The target is a bacterial helix-turn-helix transcriptional regulator. Its site combines an extended N-terminal strand with a largely hydrophobic surface on the helices that follow. All structures and binding effects described here were computed, and none has been tested experimentally.

Target sequence: MKTKRFQLQPLERSRWLNRLQQMKHELHEQSLGFVEMLNTLVAQLLMDTVRLMTATDSQKPTLSHPLMLSVFRAIEENYHQTKFSLSDVAKIINFSPAYLTDLVRRKTGRTVVSWICEYRMTAARRLLETTTQSVSQIALTVGYEDTAYFIRQFRRLHGVTPKAWRDKHKAVLFA

Starting minibinder, 81 residues: MDKEFARLVYERYKELAEILGEENLNIIIVAPSPSEDDGSKGENILRVFEKFDDDRIKLVILDSDGQELFVLEFDIKDVLD

The predicted pose of the binder on its target:
């Protein structure tokens, strides 16, 4: 499990801290209905957290925008095709490649190509850990025609070859 | 347990999991100090979800000292219909 840190804008700081102060007050006083008041404050904190993660501002990892959901669905359904590219995503969602590039960079801080690679590598790791398929079979299955290129990309992202990854995780998986 | 509230928490969990991925739901919200650089100094004011492999979800809210202000833990099956 990975810990993710998100820093509030300075102008939002007081709103969040005031809500926590209210929670401390309810816990200390325990007046009539304090449990219901705590639940209400927690519901507000959770919704504020969802809104923070989906912020429409220039910063983010926000993926809840309807168009971005369509982008990631297109990638999820098609990453395994060896020729799948930015232009194919743009065609699927009926937008220009230039608009898509700008949108994805603004919404995720990453390129479409980088996301395709991420989906392919996630699938590759799963196949390495759960099957006995050869590295060349896995490369093709996840969308790489060239096994040597796949190995280089995998090593660049993980620091080890696919075979070494399997050997390390296979021992853990089958122990 | 307040089943209605646990359902609300589960809905927020699903929304965040869709946005961030289930492996990234150990979230810390940091309230910056007015005099602080970006350098991650500040008050940790919320830890959102821990998911257990047995389909249990734990919501934890901490103050800046790491003290638990609110904890709710439930099995997902207990909030499904």
């Amino acid at each position: 499990m990975k810990t993710k840190r998100f820093q509030l804008q300075p102008l939002e700081r007081s709103r969040w801290l005031n809500r926590l102060q209210q929670m401390k007050h309810e816990l200390h006083e325990q007046s009539l209905g304090f449990v219901e008041m705590l639940n209400t404050l927690v519901a507000q904190l959770l919704m504020d957290t969802v809104r923070l993660m989906t912020a429409t501002d220039s910063q983010k990892p926000t993926l809840s925008h309807p168009l971005m959901l369509s982008v990631f669905r297109a990638i999820e359904e098609n990453y395994h095709q060896t020729k799948f590219s930015l232009s194919d995503v743009a065609k699927i969602i009926n937008f220009s490649p230039a608009y898509l590039t700008d949108l994805v960079r603004r919404k995720t801080g990453r390129t479409v190509v980088s996301w395709i690679c991420e989906y392919r590598m996630t699938a590759a790791r799963r196949l390495l850990e759960t099957t006995t398929q050869s590295v060349s079979q896995i490369a093709l299955t996840v969308g790489y025609e060239d096994t040597a290129y796949f190995i280089r990309q995998f090593r660049r992202l993980h620091g080890v070859t696919p075979k070494a990854w399997r050997d390390k995780h296979k021992a853990v998986l089958f122990a | 347990m307040d089943k209605e509230f646990a359902r609300l928490v589960y809905e927020r969990y699903k929304e965040l999991a869709e946005i961030l991925g289930e492996e990234n739901l150990n979230i810390i919200i940091v309230a910056p100090s007015p005099s602080e650089d970006d350098g991650s100094k500040g008050e940790n004011i919320l830890r959102v979800f821990e998911k257990f492999d047995d389909d249990r979800i734990k919501l934890v809210i901490l103050d800046s000292d790491g003290q638990e202000l609110f904890v709710l833990e439930f099995d997902i099956k207990d909030v499904l219909d």

In the starting model, the binder's first strand paired with the target's backbone at Lys4, Phe6 and Leu8. Its helix lay along the target from Asn39 to Thr54, while its remaining strands covered target residues including Trp16, Leu20, Met23 and Leu46.

The first mutant carried Glu23Asp, Leu46Ala and Val60Ile. Binder Glu23, in a loop, had made a backbone hydrogen bond to target Lys2; among the strand residues, Leu46 had touched target Thr49 and Val60 had no steady contact. Scoring placed its predicted binding far below the start. The binder shifted, Asp23 lost the bond, Ala46 met target Trp16, and Ile60 stayed unengaged. Shrinking the leucine may have unsettled the fit, though the edits were not tested separately.

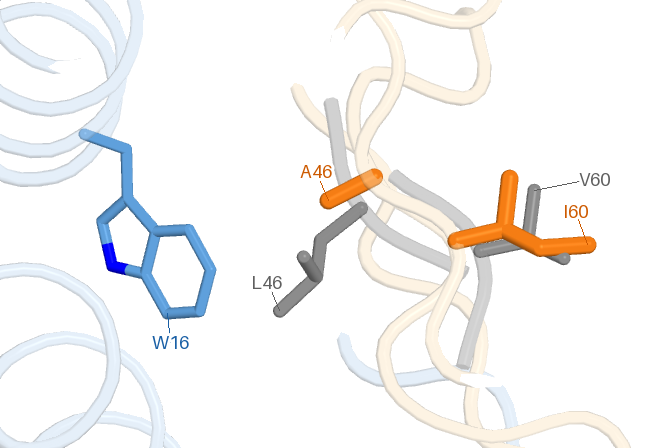
Leu46Ala and Val60Ile with target Trp16, the old binder overlaid on the new pose, with old side chains gray, new ones orange and target residues blue. The close-ups each come from a single predicted structure, whose polar contacts are dashed; the text goes by what most predictions agree on, which may be fewer bonds.

Next came Ala31Ile and Gly42Glu. Ala31, ending the binder's first strand, had touched target Leu17, while loop residue Gly42 had no steady partner. The pair appeared beneficial to predicted binding and became the current lead. In an adjusted pose, Ile31 reached target Leu8, Arg13, Trp16 and Leu17, whereas Glu42 made no lasting contact. Better filling of a hydrophobic recess seemed the likeliest explanation, although a contribution from Glu42 could not be excluded.

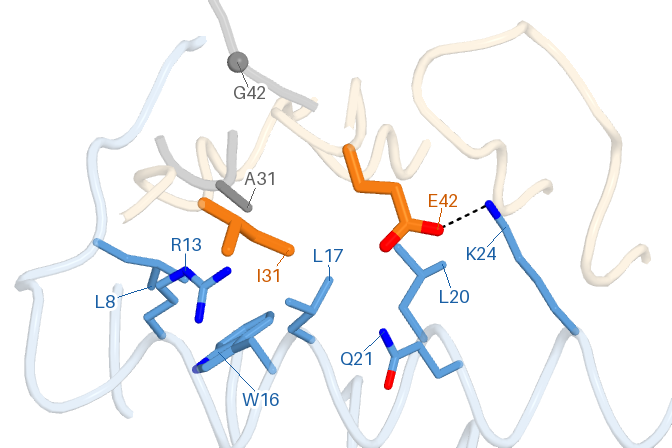
Ala31Ile and Gly42Glu, overlaid in the new pose, with target residues including Leu8, Arg13, Trp16 and Leu17.

Gly21Tyr, Glu22Lys and Leu69Phe followed. In the loop after the binder's helix, Gly21 had been free of the target and Glu22 had grazed its Met1; fourth-strand Leu69 had rested against target Leu20, Lys24 and Leu27. This mutant was expected to bind far worse than the current lead. It could not be placed reliably on the target, so no contacts were available to explain why.

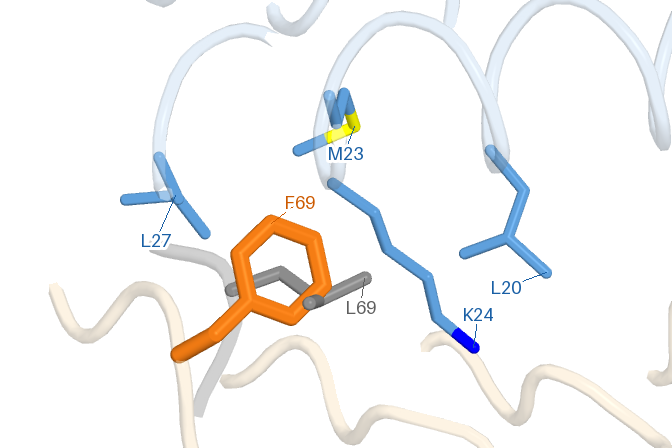
Leu69Phe laid onto the earlier pose, with target Leu20, Met23, Lys24 and Leu27.

Leu69Phe was then paired with Leu59Ala, which shortened a third-strand side chain lying against target Leu46. Together they were predicted to hurt binding badly. Phe69 kept the leucine's neighbors and added target Met23, but Ala59 lost contact, the pose moved, and binder Asp63 no longer leaned on target Lys24. A cavity at 59 or crowding at 69 could have been responsible.

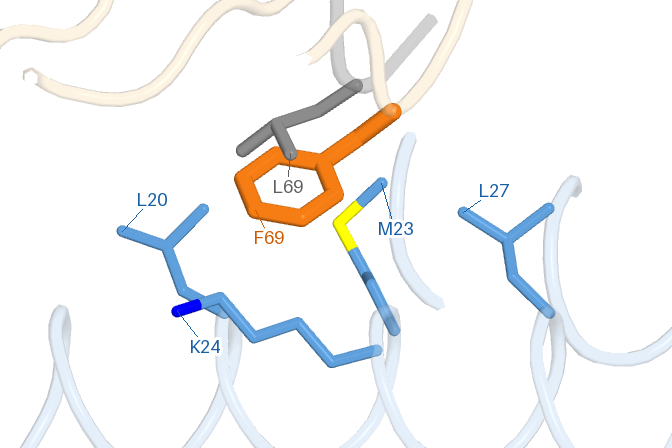
Leu69Phe, overlaid in the new pose, with target Leu20, Met23, Lys24 and Leu27.

Another mutant combined Val30Gln, Pro34Tyr and Phe49Met. The binder's first-strand Val30 had lain across target Arg5, Phe6 and Gln7, its loop Pro34 against target Arg13, and its second-strand Phe49 against target Leu46. Computed binding fell below that of the current lead. Gln30 kept its backbone hydrogen bonds in a shifted pose, but all three positions lost their packing, suggesting that strand pairing needed side-chain support.

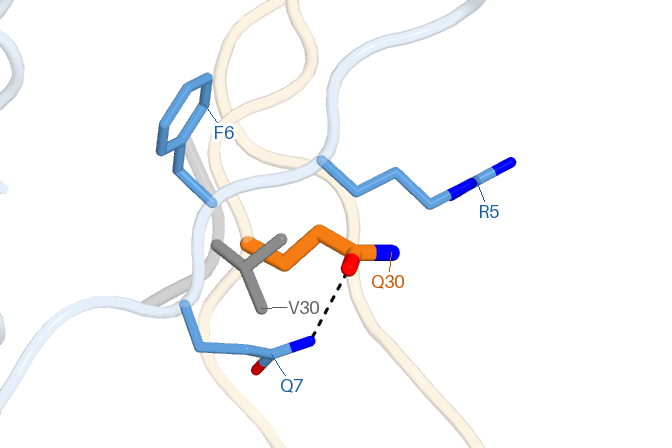
Val30Gln beside target Arg5, Phe6 and Gln7.

Let's turn to Leu20Met, Glu22Asp and Asn26Glu. Leu20, ending the binder's helix, had touched target Met53, and Glu22 had brushed target Met1. First-strand Asn26 had contacted target Met1 and hydrogen-bonded to Thr3 and the Lys4 backbone. These edits appeared beneficial in the model and were carried forward in the current lead.

Met20 now also reached target Lys2, Thr3 and Lys4, and Asp22 met target Lys2. Glu26 kept the old bonds and added a backbone bond to that lysine. As the pose shifted, binder Tyr10 hydrogen-bonded to target Asp102, and binder Lys14 formed a salt bridge with it, albeit near the like charge of target Arg106. Longer strand pairing and this second patch may both have helped, but no single edit could be credited.

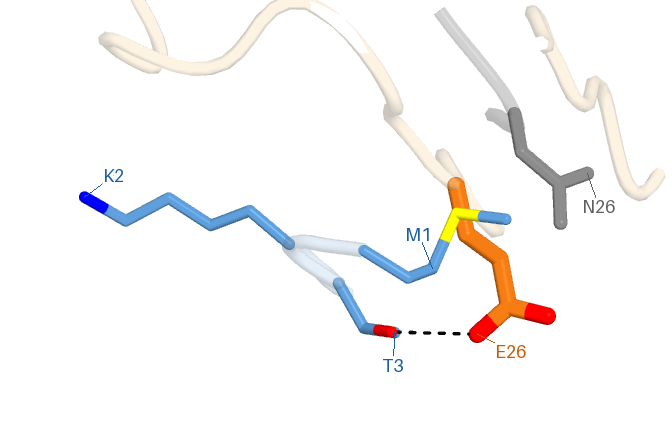
Asn26Glu beside target Met1, Lys2 and Thr3.

Asp53Lys, Asp65Glu and Gln67Asn changed binder loop residues that had no steady target contacts. The mutant probably bound far worse, by the prediction. The new side chains were equally unengaged, yet the binder moved and lost its bonds to target Asp102. Local contacts did not explain this; altered loop shape or charge was one possibility.

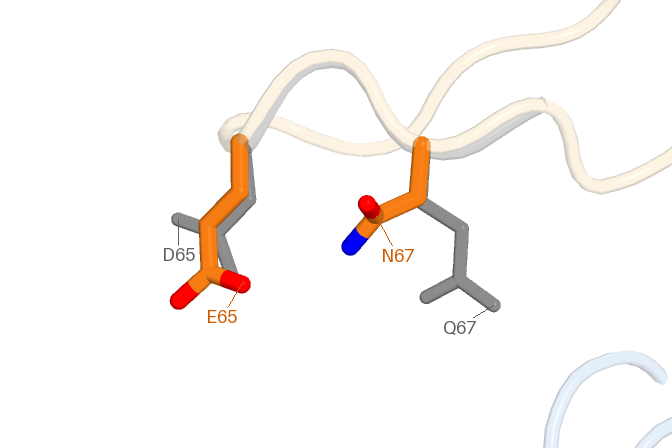
Asp65Glu and Gln67Asn, overlaid in the new pose, with no target residue near enough to draw.

Let's talk about Glu26Met, Lys51His and Glu68Leu. Binder Glu26 had hydrogen-bonded to target Thr3 and second-strand Lys51 to target Ser96, while loop residue Glu68 had skimmed target Leu27. The combination hurt modeled binding severely. Met26 preserved the backbone pairing but not the Thr3 bond, His51 lost contact, and Leu68 stayed peripheral. The pose shifted and the bonds to target Asp102 went too, so lost polar anchoring was a plausible cause.

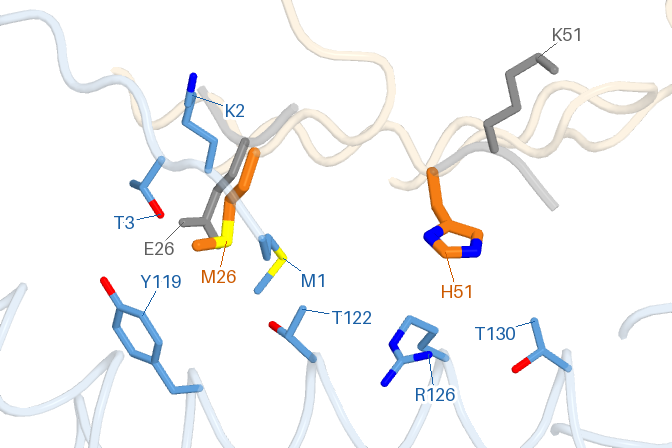
Glu26Met and Lys51His, overlaid in the new pose, with target Met1, Lys2, Thr3, Tyr119, Thr122, Arg126 and Thr130.

Phe5His and Glu18Ala both lay in the binder's helix. Phe5 had sat against target Asn39 and Val42; Glu18 had touched target His65 and Leu103 and formed salt bridges with Arg106 and Lys107. Scoring put predicted binding below the current lead. His5 retained its neighbors and hydrogen-bonded to target Asn39, but Ala18 made no steady contact, and the links to target Asp102 disappeared. Removing an acid from beside two basic residues probably cost something, as might the more polar ring at position 5.

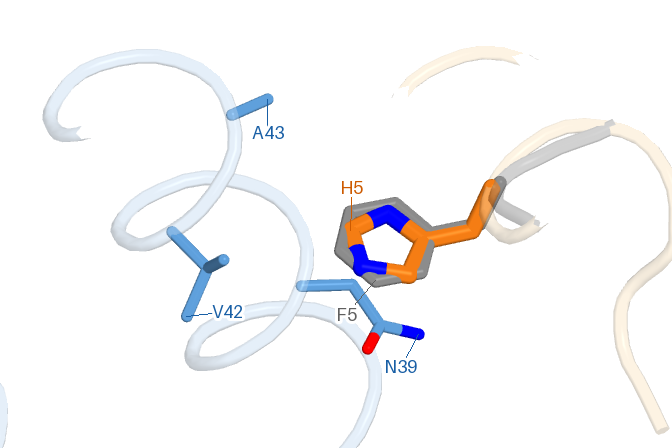
Phe5His, overlaid in the new pose, with target Asn39, Val42 and Ala43.

The next edits were Glu23Asp, Val30Asn and Glu68Asn. By now binder Glu23 contacted target Phe95 and hydrogen-bonded to Ser96, Val30 still covered the target's strand, and Glu68 was marginal. The set appeared detrimental to computed binding. In a shifted pose, Asp23 lost its partners, Asn30 kept its backbone bonds but packed only against target Gln7, and Asn68 remained marginal. Aspartate may have been too short to reach, and asparagine generally suits a strand less well than valine.

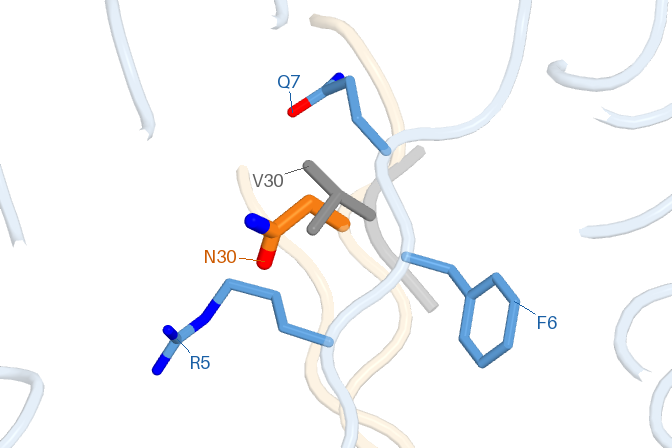
Val30Asn, overlaid in the new pose, with target Arg5, Phe6 and Gln7.

Ile31Val, Leu59Val and Phe70Met altered three binder strands. Ile31 had contacted target Arg13, Trp16 and Leu17, Leu59 had only brushed target Val42 and Leu46, and Phe70 had covered target Leu38 and Val42. This mutant was expected to bind much worse. Val31 retained only target Leu17, Val59 stayed marginal, and Met70 added target Met23. Poorer filling around position 31 fitted the earlier gain with isoleucine, though the other edits may have contributed.

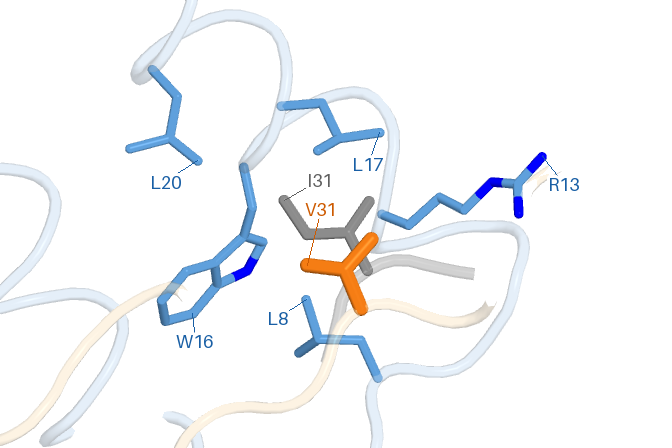
Ile31Val with target Leu8, Arg13, Trp16, Leu17 and Leu20.

Then came Ile29Val and Arg47Val. Ile29, in the binder's first strand, had nestled among target Phe6, Leu8 and Trp16; Arg47, in the second, had lain against target Leu45 and hydrogen-bonded to Thr49. The pair was predicted to hurt binding greatly. No dependable pose emerged, so lost packing and a lost hydrogen bond were only guesses from the old contacts.

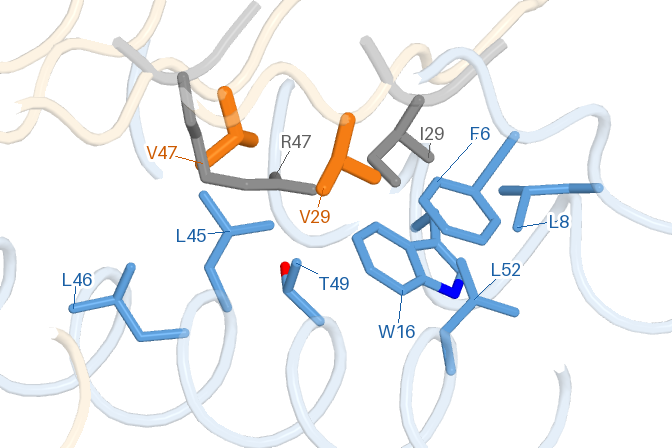
Ile29Val and Arg47Val laid onto the earlier pose, with target residues including Phe6, Leu8, Trp16, Leu45 and Thr49.

Lys14Leu and Val30Thr were tried together. On the binder's helix, Lys14 had touched target Tyr99 and Arg106 and bridged to Asp102, while Val30 had spanned target Arg5 to Gln7. Scoring placed predicted binding about level with the current lead, which was retained. Leu14 still touched target Tyr99 and Arg106, and Thr30 kept the strand pairing while adding a hydrogen bond to the target's Phe6 backbone. Relief from charge repulsion may have offset the lost salt bridge, and threonine shares valine's strand-favoring branched shape.

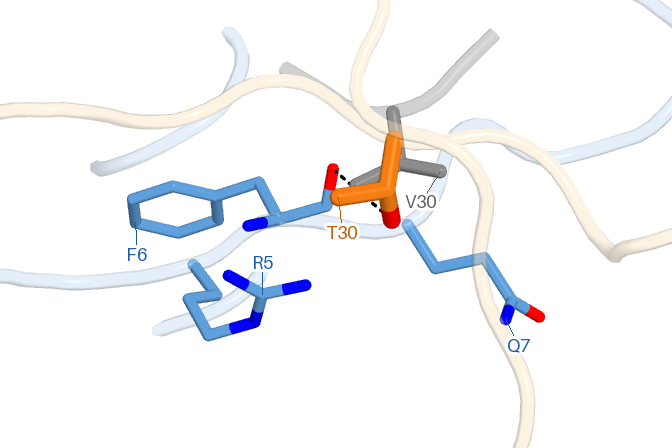
Val30Thr beside target Arg5, Phe6 and Gln7.

Glu18Pro and Ile29Met replaced the binder's salt-bridge partner for target Arg106 and Lys107 and the side chain among target Phe6, Leu8 and Trp16. They appeared strongly detrimental to modeled binding. Pro18 lost contact, and Met29 lay instead against target Pro10 and Arg13 in a changed pose. Proline, lacking a backbone amide hydrogen, may have distorted the helix, while flexible methionine may have fitted isoleucine's niche poorly.

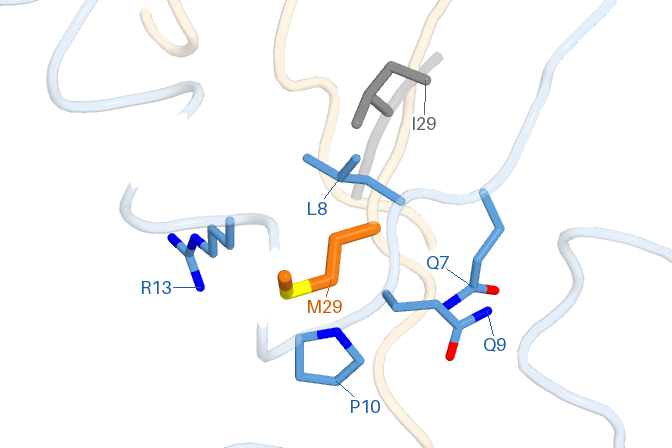
Ile29Met, overlaid in the new pose, with target Gln7, Leu8, Gln9, Pro10 and Arg13.

Ile31Gln and Lys51Asn followed. Binder Ile31 had engaged target Arg13, Trp16 and Leu17, and binder Lys51 had bonded to target Ser96. The mutant probably bound far worse, according to the model. Gln31 kept target Arg13 and Leu17 but lost Trp16, and Asn51 had no steady partner. A polar amide likely suited the hydrophobic recess poorly, and asparagine lacked lysine's reach.

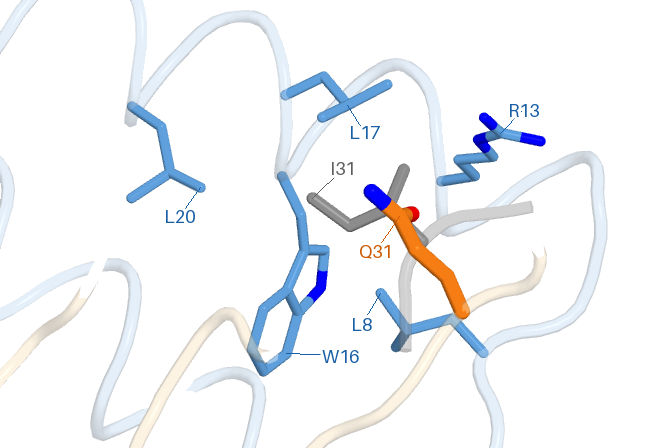
Ile31Gln with target Leu8, Arg13, Trp16, Leu17 and Leu20.

The best design overall was the sixth mutant, carrying Leu20Met, Glu22Asp, Asn26Glu, Ala31Ile and Gly42Glu. It was predicted to bind better than the start, with a confidently modeled interface.

Final sequence: MDKEFARLVYERYKELAEIMGDENLEIIIVIPSPSEDDGSKEENILRVFEKFDDDRIKLVILDSDGQELFVLEFDIKDVLD

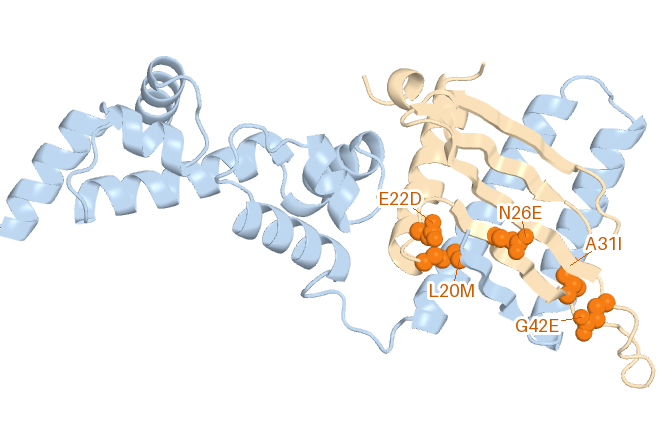
The final complex, with the target pale blue, the binder pale orange and side chains that differ from the start as orange spheres.

The predictions favored a binder strand, residues 24 to 30, paired with the target's backbone from Lys2 to Leu8. They preferred isoleucine at binder positions 29 and 31, around target Trp16, and a branched valine or threonine at 30. Nonpolar binder residues, including Phe5, Leu16, Met20, Phe49, Leu69 and Phe70, covered the target's helices. Long polar side chains suited the edges: binder Glu26 at target Thr3, Arg47 at target Thr49, Glu23 and Lys51 at target Ser96, Tyr10 at target Asp102, and Glu18 at target Arg106 and Lys107.

The predictions disfavored mutants with smaller or polar residues at binder position 31, amides at 30, aspartate at 23, trimmed leucines at 46 or 59, phenylalanine at 69, or proline in the helix. Even loop edits away from the interface could be costly, and the bonds to target Asp102 were easily lost. Because every mutant combined edits, each of these single-position preferences remained an inference.